# Mutating an antibody against a bacterial HPt domain-containing protein

The surface this antibody covers on its target, a bacterial HPt domain-containing protein, consists of helical stretches and their adjoining loops, with hydrophobic side chains set among charged ones.

Target sequence: MTIKECYEAMGADYQNVLNRFPNEAFIKKFVLKFLDDNSYANLKEAIAAGNVEEAFRAAHTLKGVCLNLGFDNLYKASSAITEIFRAGELAGAEEAFEEVEKQYNITVNAIKAM

Starting antibody Fv: VH: QVQLQESGPGLVKPSETLSLTCTVSGFSMDRYSIHWVRQAPGKGLEWLGVILYTGNSHYNTPFTSRLTISVDTSKNQFSLKLSSVTAADTAVYYCARARFGPLDHWGQGTLVTVSS VL: EIVLTQSPDFQSVTPKEKVTITCRASQSISKQLHWYQQKPDQSPKLLIKHASTLESGIPSRFSGSGSGTDFTLTINSLEAEDAATYYCQQNYKQPFTFGQGTKLEIK

Predicted starting complex, target first:
Amino acid sequence: MTIKECYEAMGADYQNVLNRFPNEAFIKKFVLKFLDDNSYANLKEAIAAGNVEEAFRAAHTLKGVCLNLGFDNLYKASSAITEIFRAGELAGAEEAFEEVEKQYNITVNAIKAM
Amino acid sequence: QVQLQESGPGLVKPSETLSLTCTVSGFSMDRYSIHWVRQAPGKGLEWLGVILYTGNSHYNTPFTSRLTISVDTSKNQFSLKLSSVTAADTAVYYCARARFGPLDHWGQGTLVTVSS
Amino acid sequence: EIVLTQSPDFQSVTPKEKVTITCRASQSISKQLHWYQQKPDQSPKLLIKHASTLESGIPSRFSGSGSGTDFTLTINSLEAEDAATYYCQQNYKQPFTFGQGTKLEIK
């Protein structure tokens, strides 16, 4: 699966990413590095522990990484849950986290198929 | 069905180590944390600490030098060890699970008496 | 650490009356406050989560309100089986803490 097909599989716009990076090899390198990102695992742990401060930090980091890589759907999901945690709350986060988990799995599976 | 069950000796001598086990079933361990909470006779609830299935743990400040919480995921078991016990450690000990904050299921509790 | 102060410590109440229990946090905890009921010789039971959400299986006569520092548990039309000790608990910041408890007895 090509890098273009990878972005299409995750529901993102590869052309917008091409406009922001020097070349395709650069994009592919950082997309593969996402498999080493810990912010999703940290978010999952913070939610389990009920630690609102750490949940915000992890979600905000994931949002930033997704923005930089153009992972549009995971960006939208992580942005939504970040705003819940910014208010200092875990209330109402369960549905938002289900969406983060869904989009994370879609994104990671697309990258692994490359 | 969600179940948590505390077990351990009911009597511990002063200066020795209190050792308890919480056996869990009916839920995905990787999505929840396990908390230990105790209640001295006639007193309120005291949070001792939390552990994740990964082994990551956090303890209440007064207990950081005496408390160890651990997990054996192959046995669905969480363990508590409290060293150098005194009569002040006499309590009912509970394990409870949480996700998104509240402790939504509790074990039945086990009474530990510290006495010579 | 975040101190939760409940009021009153004890209340003797008549069946069918409305009962109000308060919990005050030493700093803002947003809505990260939960209410538990503990009957004699039993484990605590979750009643209200995130200040105002009723836990599944809990009678609708129980309700919760508040945000920030001031929280209220309300029992509308008290029943004899509601005689228990009630605790608030926060998960905003570790170490997690409980209020000192409010004991309700039936008069």
């Amino acid at each position: 699966m090509t890098i273009k097909e990878c972005y299409e599989a995750m529901g993102a716009d590869y052309q917008n990413v091409l406009n922001r990076f020097p070349n395709e090899a650069f994009i592919k390198k950082f997309v593969l590095k996402f498999l080493d990102d810990n912010s999703y695992a940290n978010l999952k742990e913070a939610i389990a522990a009920g630690n609102v401060e750490e949940a915000f930090r992890a979600a905000h980091t994931l949002k930033g990484v997704c923005l930089n890589l153009g992972f549009d759907n995971l960006y939208k999901a992580s942005s939504a849950i970040t705003e819940i945690f910014r208010a200092g709350e875990l209330a109402g986060a369960e549905e938002a986290f289900e969406e983060v988990e869904k989009q994370y799995n879609i994104t990671v599976n697309a990258i692994k198929a490359m | 069905q969600v179940q948590l069950q505390e077990s351990g000796p009911g009597l511990v001598k002063p200066s020795e180590t209190l050792s308890l086990t919480c056996t869990v079933s009916g839920f995905s361990m990787d999505r929840y944390s396990i908390h230990w909470v105790r209640q001295a006779p006639g007193k309120g609830l005291e949070w001792l600490g939390v552990i994740l299935y990964t082994g990551n743990s956090h303890y209440n400040t007064p207990f950081t030098s005496r408390l160890t919480i651990s997990v054996d995921t192959s046995k669905n078991q969480f363990s508590l060890k409290l060293s150098s016990v005194t009569a002040a450690d006499t309590a009912v000990y509970y394990c409870a699970r949480a996700r998104f904050g509240p402790l939504d299921h509790w074990g039945q509790g086990t009474l530990v008496t510290v006495s010579s | 650490e975040i101190v939760l102060t409940q009021s009153p410590d004890f209340q003797s109440v008549t069946p069918k009356e409305k009962v109000t229990i308060t919990c005050r946090a030493s700093q803002s905890i947003s809505k990260q406050l939960h209410w538990y009921q503990q009957k004699p010789d039993q484990s605590p039971k979750l009643l209200i989560k995130h200040a105002s959400t009723l836990e599944s299986g809990i009678p609708s006569r129980f309700s919760g309100s508040g945000s920030g520092t001031d929280f209220t548990l309300t029992i509308n039309s008290l029943e004899a089986e509601d005689a228990a000790t009630y605790y608030c608990q926060q998960n905003y910041k570790q170490p997690f803490t409980f209020g000192q408890g409010t004991k309700l007895e039936i008069k």

All structures and binding effects here are computed, not measured. Numbering runs sequentially along each chain. Antibody residues are marked heavy or light, and unmarked residues belong to the target. Each mutant is built on and compared with the baseline, the best design so far.

## 1. What do heavy tyrosine 32 to phenylalanine, serine 33 to valine and arginine 99 to methionine do together?

Computed binding goes down sharply, and the starting design remains the baseline. In CDR-H1, heavy Tyr32 grazes Ala48 and heavy Ser33 hydrogen-bonds to its backbone, while heavy Arg99 in CDR-H3 skims Ile47, Ala48 and Phe97. Valine lacks serine's hydroxyl, a possible cause, but the mutant cannot be placed reliably and no mutation is isolated.

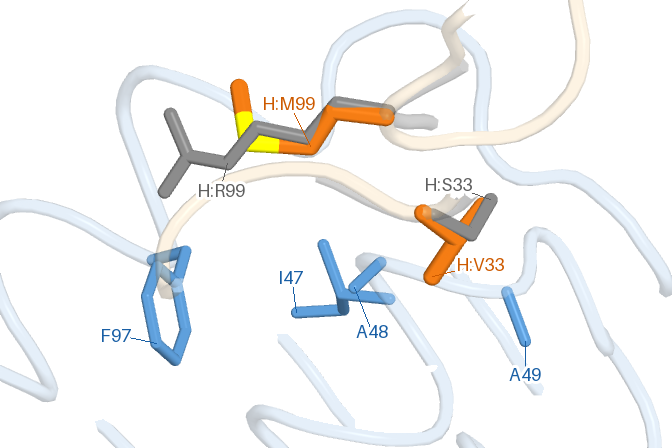
Heavy arginine 99 to methionine and serine 33 to valine, laid onto the earlier pose, with old side chains gray, new ones orange and target Ile47, Ala48, Ala49 and Phe97 blue. In every panel, a dashed line is a polar contact in that particular model; a bond that most other predictions lack is treated as absent in the text.

## 2. How about heavy leucine 52 to lysine with light histidine 50 to tryptophan?

This mutant is a far poorer predicted binder and is dropped. Heavy Leu52 in CDR-H2 rests against Glu45, Ala48 and Ala49, and light His50 in CDR-L2 just reaches Leu90. Either the added charge or the added bulk could be responsible, as no dependable complex emerges.

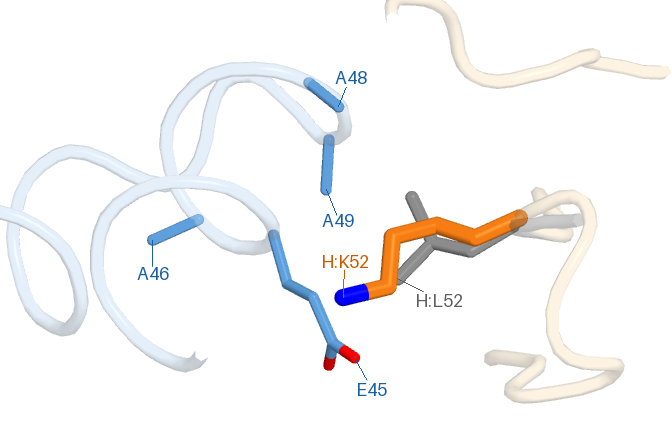
Heavy leucine 52 to lysine, laid onto the earlier pose beside target Glu45, Ala48 and Ala49.

## 3. What follows from light phenylalanine 96 to glutamine?

Predicted binding is about the same, so the baseline stays. Light Phe96 in CDR-L3 brushes Ala49 and Gly50, whereas glutamine hydrogen-bonds to the Ala49 backbone. That bond may only repay the cost of taking a polar group out of water.

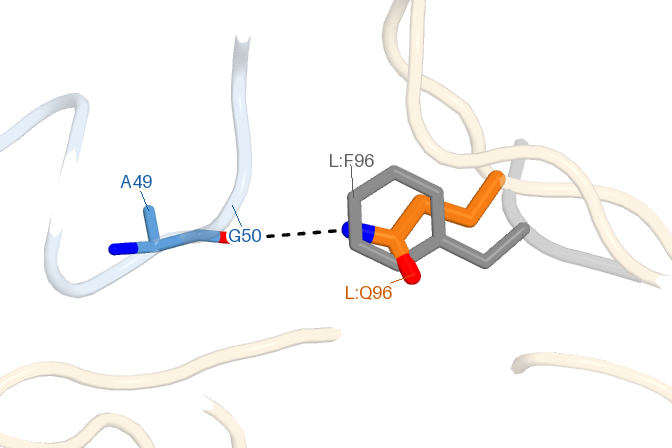
Light phenylalanine 96 to glutamine, with target Ala49 and Gly50.

## 4. What does heavy serine 33 to arginine do?

It underperforms badly in silico, and serine stays. The small hydroxyl of heavy Ser33 bonds to the Ala48 backbone at close range. Arginine probably cannot fit that space, though the mutant's position on the target is uncertain.

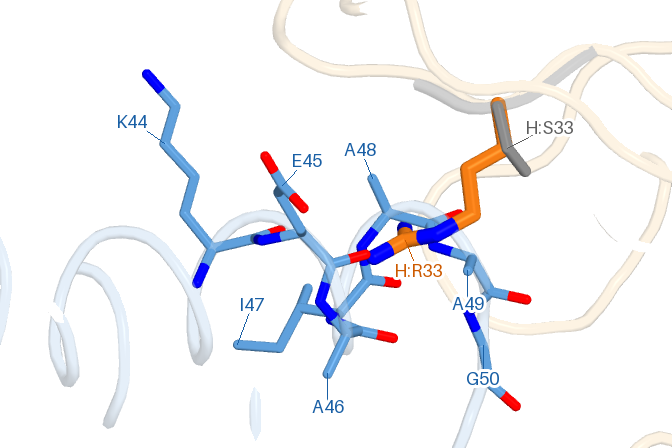
Heavy serine 33 to arginine, laid onto the earlier pose along target Lys44 through Gly50.

## 5. How do heavy arginine 99 to asparagine and light glutamine 32 to asparagine fare?

The pair comes out ahead in the prediction and becomes the baseline. In CDR-L1, light Gln32 lies against Val52 and Leu90, while the shorter asparagine hydrogen-bonds to the Gly88 backbone. Heavy Asn99 keeps faint contact with Ile47 and Ala48 but leaves Phe97. Elsewhere, heavy Thr54 gains a hydrogen bond to Glu45, and light Ser30 settles against Glu89. Neither mutation can be credited alone.

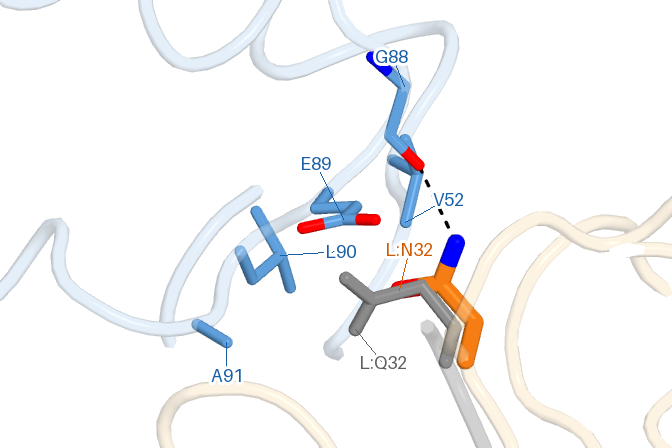
Light glutamine 32 to asparagine, with target Val52, Gly88, Glu89 and Leu90.

## 6. What about light asparagine 32 to proline with light asparagine 91 to threonine?

Computed binding falls steeply, and both asparagines stay. Light Asn32 bonds to the backbone of Gly88, and light Asn91 in CDR-L3 to that of Gly50. The mutant has no trustworthy pose, but proline cannot donate a hydrogen bond and threonine may be too short.

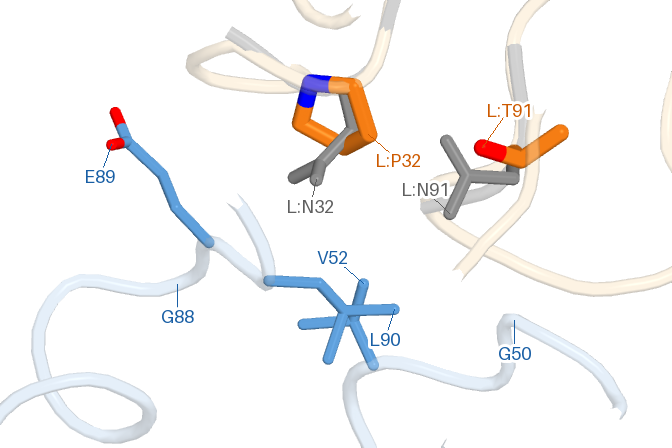
Light asparagine 32 to proline and asparagine 91 to threonine, laid onto the earlier pose near target Gly50, Val52 and Gly88.

## 7. What does heavy leucine 52 to lysine do alone?

It comes out far behind in the prediction and is discarded. Heavy Leu52 leans on Glu45 in this baseline. Lysine might seem a natural partner for that acid, yet no convincing complex forms, suggesting that the site prefers a compact, nonpolar side chain.

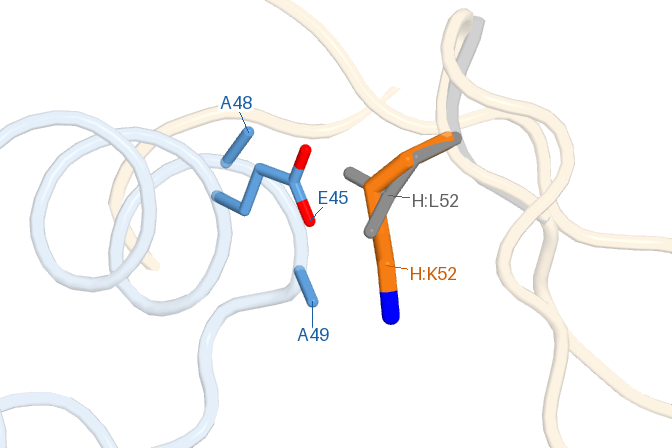
Heavy leucine 52 to lysine, with target Glu45, Ala48 and Ala49.

## 8. What happens with heavy phenylalanine 100 to serine and light histidine 50 to tyrosine?

The result is a poorer predicted binder, so neither is kept. Heavy Phe100 in CDR-H3 nestles among Ile47, Ala93, Glu94 and Phe97 and bonds backbone to backbone with Ile47. Serine merely grazes Ile47, Gly50 and Leu90. Light Tyr50 meets Leu90 where histidine meets Ala91. Heavy Asn56 gains contact with Glu45, but heavy Asp30 loses its salt bridge to Lys44. Removing the phenyl ring is a plausible, unisolated cause.

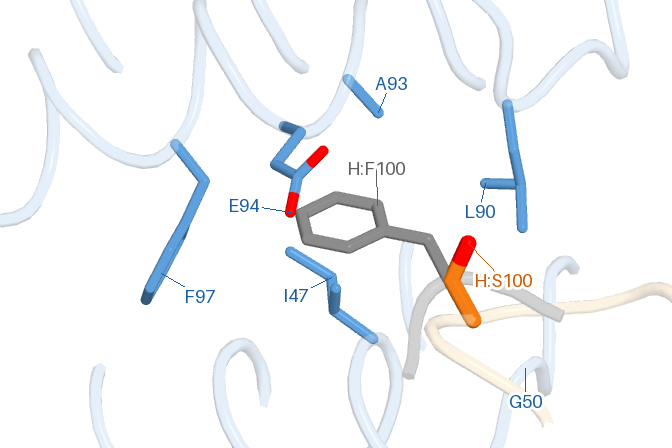
Heavy phenylalanine 100 to serine, with target Ile47, Ala93, Glu94 and Phe97.

## 9. How does light phenylalanine 96 to tyrosine fare?

Computed binding goes up, and tyrosine joins the baseline. Light Phe96 only skims Ala49, Gly50 and Asn51, while tyrosine hydrogen-bonds to the backbone of each. Its rigid ring probably presents a polar group to this turn more effectively than flexible glutamine does. Light Lys31 also gains a backbone hydrogen bond to Glu89.

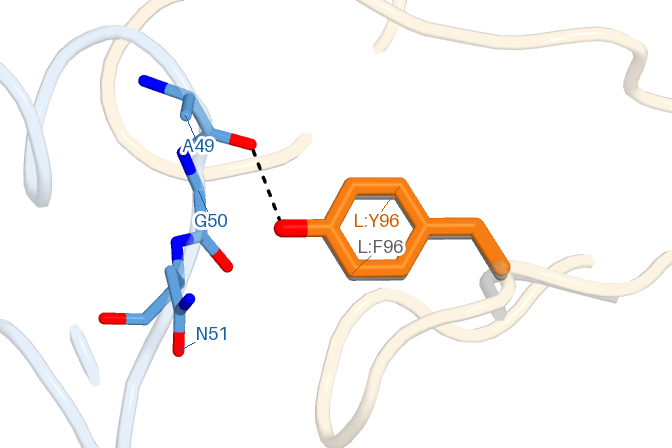
Light phenylalanine 96 to tyrosine, with target Ala49, Gly50 and Asn51.

## 10. What is the effect of heavy glycine 101 to methionine?

The mutant greatly underperforms in silico and is set aside. Heavy Gly101 in CDR-H3 sits lightly against Ile47, Gly50 and Leu90. Methionine reaches Glu94 and heavy Leu52 gains Ala48, but the hydrogen bonds from heavy Phe100 to Ile47 and light Asn91 to Gly50 vanish. The added bulk seems to push the interface out of register.

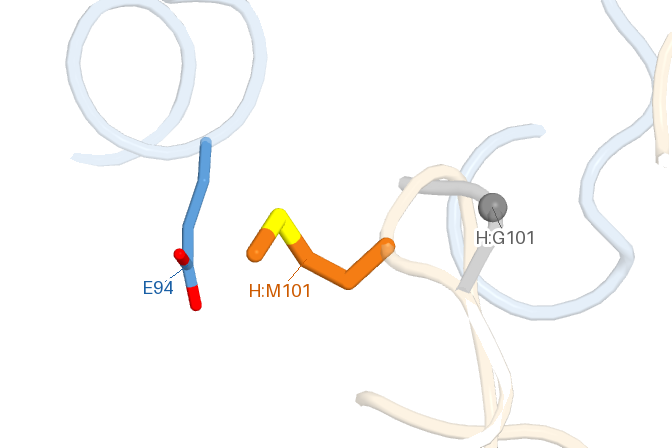
Heavy glycine 101 to methionine near target Glu94, with the old binder laid onto the new pose.

## 11. What about heavy serine 33 to phenylalanine?

It is a much poorer predicted binder, so the baseline holds. Heavy Ser33 bonds to the Ala48 backbone and fits against Ala49, whereas the mutant finds no reliable placement. As with arginine, crowding and loss of the hydroxyl are the likely reasons.

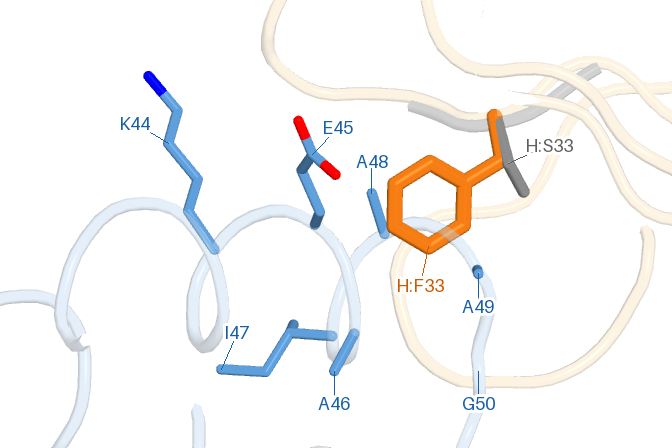
Heavy serine 33 to phenylalanine, laid onto the earlier pose along target Lys44 through Gly50.

## 12. What does light histidine 50 to isoleucine do?

Computed binding drops a long way, and histidine stays. Isoleucine trades Ala91 for Glu89 and Leu90. Light Lys31 gains a salt bridge to Glu89, and heavy Leu52 and Asn56 gain packing. However, heavy Asp30 and Ser33 lose packing against Lys44 and Ala49 respectively, and heavy Thr54 loses its bond to Glu45. Such distant changes suggest that the whole antibody shifts.

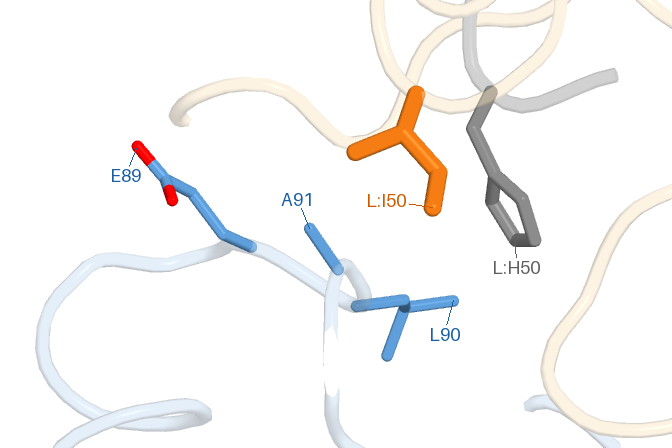
Light histidine 50 to isoleucine, with target Glu89, Leu90 and Ala91.

## 13. How do heavy aspartate 30 to glutamine, heavy phenylalanine 100 to tyrosine and light glutamine 94 to lysine combine?

They come out far behind in the prediction, and none is kept. Heavy Asp30 in CDR-H1 pairs with Lys44, heavy Phe100 occupies the patch around Ile47, and light Gln94 in CDR-L3 brushes Asn51. Losing a salt bridge or burying a hydroxyl could hurt, but without a credible pose the cause remains open.

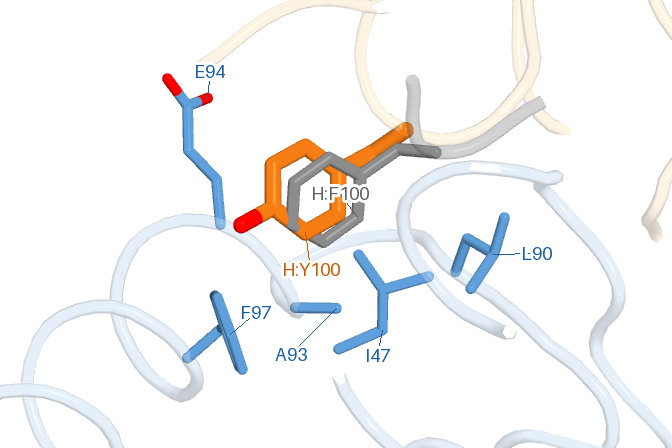
Heavy phenylalanine 100 to tyrosine, with target Ile47, Leu90, Ala93, Glu94 and Phe97.

## 14. What follows from heavy histidine 58 to lysine?

Computed binding is essentially unchanged, and the baseline stands. Neither side chain at this CDR-H2 position makes lasting contact with the target, which probably explains the indifference.

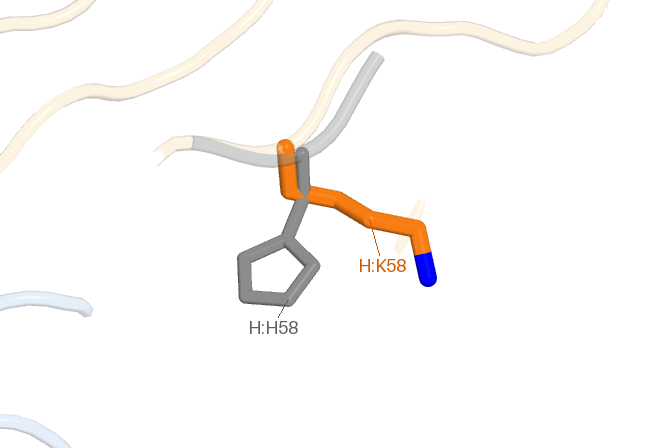
Heavy histidine 58 to lysine, with no target residue close enough to draw.

## 15. What do heavy leucine 52 to valine, heavy asparagine 99 to tyrosine and light tyrosine 92 to glutamine do together?

This mutant outperforms the baseline in silico and replaces it. Heavy Val52 keeps leucine's contacts with Glu45 and Ala49, and heavy Tyr99 presses against Ile47, which asparagine only grazes. Light Gln92 in CDR-L3 stays loosely near Val52 and Gly88, now also Glu53. Heavy Ser33 loses its packing against Ala49. Better coverage of hydrophobic Ile47 may help, but the mutations' effects cannot be separated.

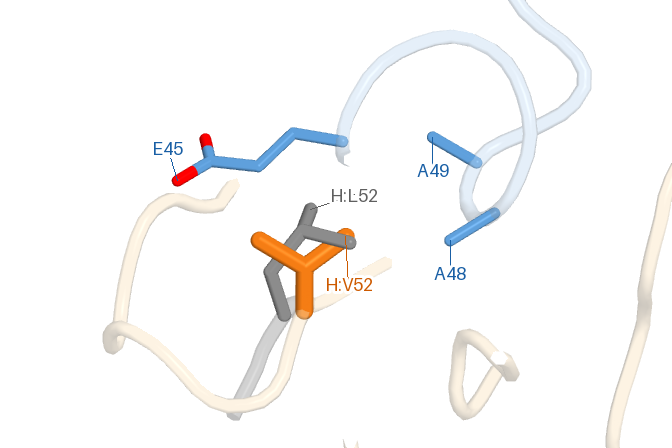
Heavy leucine 52 to valine, with target Glu45, Ala48 and Ala49.

## 16. How about light asparagine 32 to glutamine, the starting residue?

The two finish about level in the prediction, so asparagine stays. Glutamine keeps the Gly88 backbone bond and adds contact with Val52 and Leu90. Meanwhile, heavy Phe100 exchanges Leu90 for Phe85, light Ser30 exchanges Glu89 for Gly88, and light Lys31 loses its bond to Glu89. Gains and losses appear to cancel.

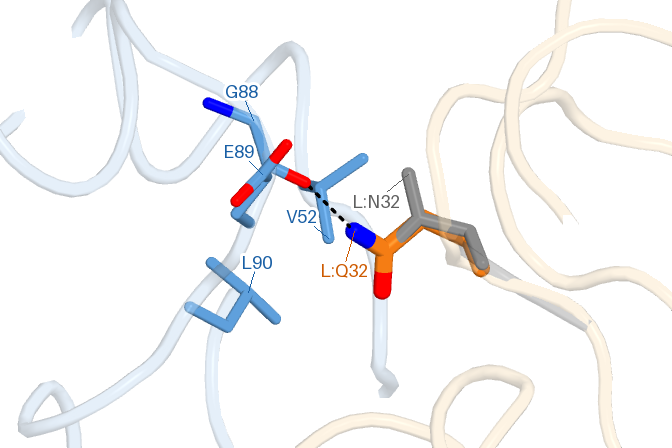
Light asparagine 32 to glutamine, with target Val52, Gly88, Glu89 and Leu90.

## 17. What is the effect of heavy tyrosine 99 to phenylalanine?

It makes a far poorer predicted binder, and tyrosine is retained. Phenylalanine still covers Ile47 and adds Glu94, while heavy Tyr53 and Asn56 gain packing. Yet heavy Asp30 loses its packing and salt bridge with Lys44, and light Ser30 leaves Glu89. The hydroxyl may help orient the loop, though no bond from it to the target explains so large an effect.

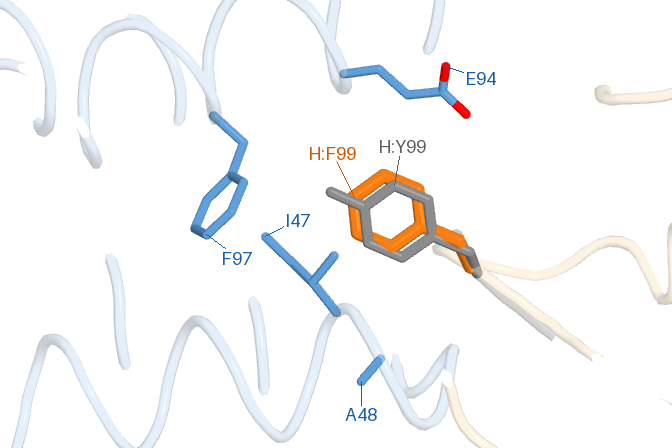
Heavy tyrosine 99 to phenylalanine, with target Ile47, Ala48, Glu94 and Phe97.

## 18. What does heavy histidine 35 to methionine do?

It gives a better predicted binder and is carried forward. Both side chains at this CDR-H1 position only brush Ala49, but nearby heavy Ser33 regains its packing there. The benefit is probably indirect, through the way methionine supports the loop.

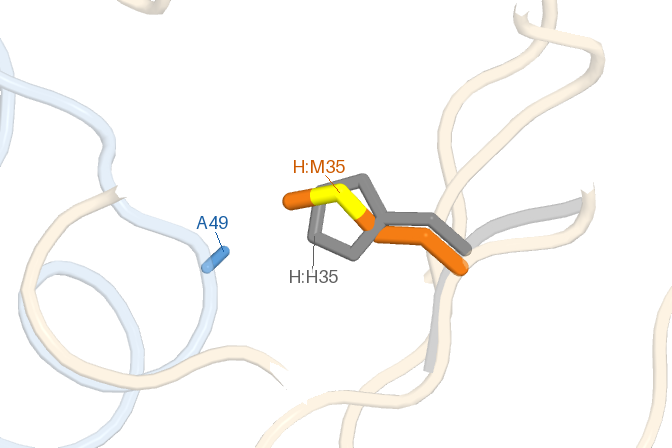
Heavy histidine 35 to methionine, with target Ala49.

## Which design is best, and what does this target want?

Mutant 18 is the best overall, a far better predicted binder than the start, with a confidently modelled interface. It carries heavy Met35, Val52 and Tyr99, and light Asn32, Gln92 and Tyr96.

Final sequence: VH: QVQLQESGPGLVKPSETLSLTCTVSGFSMDRYSIMWVRQAPGKGLEWLGVIVYTGNSHYNTPFTSRLTISVDTSKNQFSLKLSSVTAADTAVYYCARAYFGPLDHWGQGTLVTVSS VL: EIVLTQSPDFQSVTPKEKVTITCRASQSISKNLHWYQQKPDQSPKLLIKHASTLESGIPSRFSGSGSGTDFTLTINSLEAEDAATYYCQQNQKQPYTFGQGTKLEIK

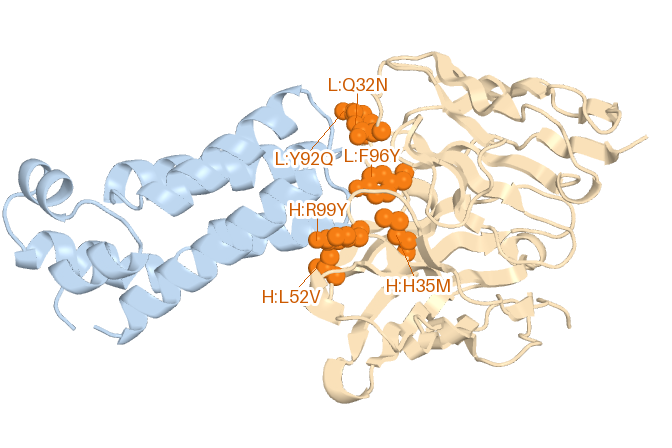
The final complex, with the target pale blue, the binder pale orange and side chains that differ from the start as orange spheres.

The predictions favor an aromatic center, with phenylalanine at heavy 100 against Ile47, Leu90, Ala93, Glu94 and Phe97, tyrosine at heavy 99 on Ile47, and glycine at heavy 101 leaving room. Around it they favor hydrogen bonds to the target's backbone: serine at heavy 33 for Ala48, tyrosine at light 96 for Ala49 through Asn51, asparagine at light 91 for Gly50, and either amide at light 32 for Gly88.

At the rim, the favored design pairs heavy Asp30 with Lys44, heavy Arg31 with Glu101, and heavy Thr54 and Asn56 with Glu45. It has a compact hydrophobic residue at heavy 52, methionine at heavy 35 and histidine at light 50.

The predictions disfavor bulk at heavy 33 or 101, lysine at heavy 52, isoleucine at light 50 and phenylalanine at heavy 99. New local packing tends not to improve computed binding when it costs established polar contacts elsewhere.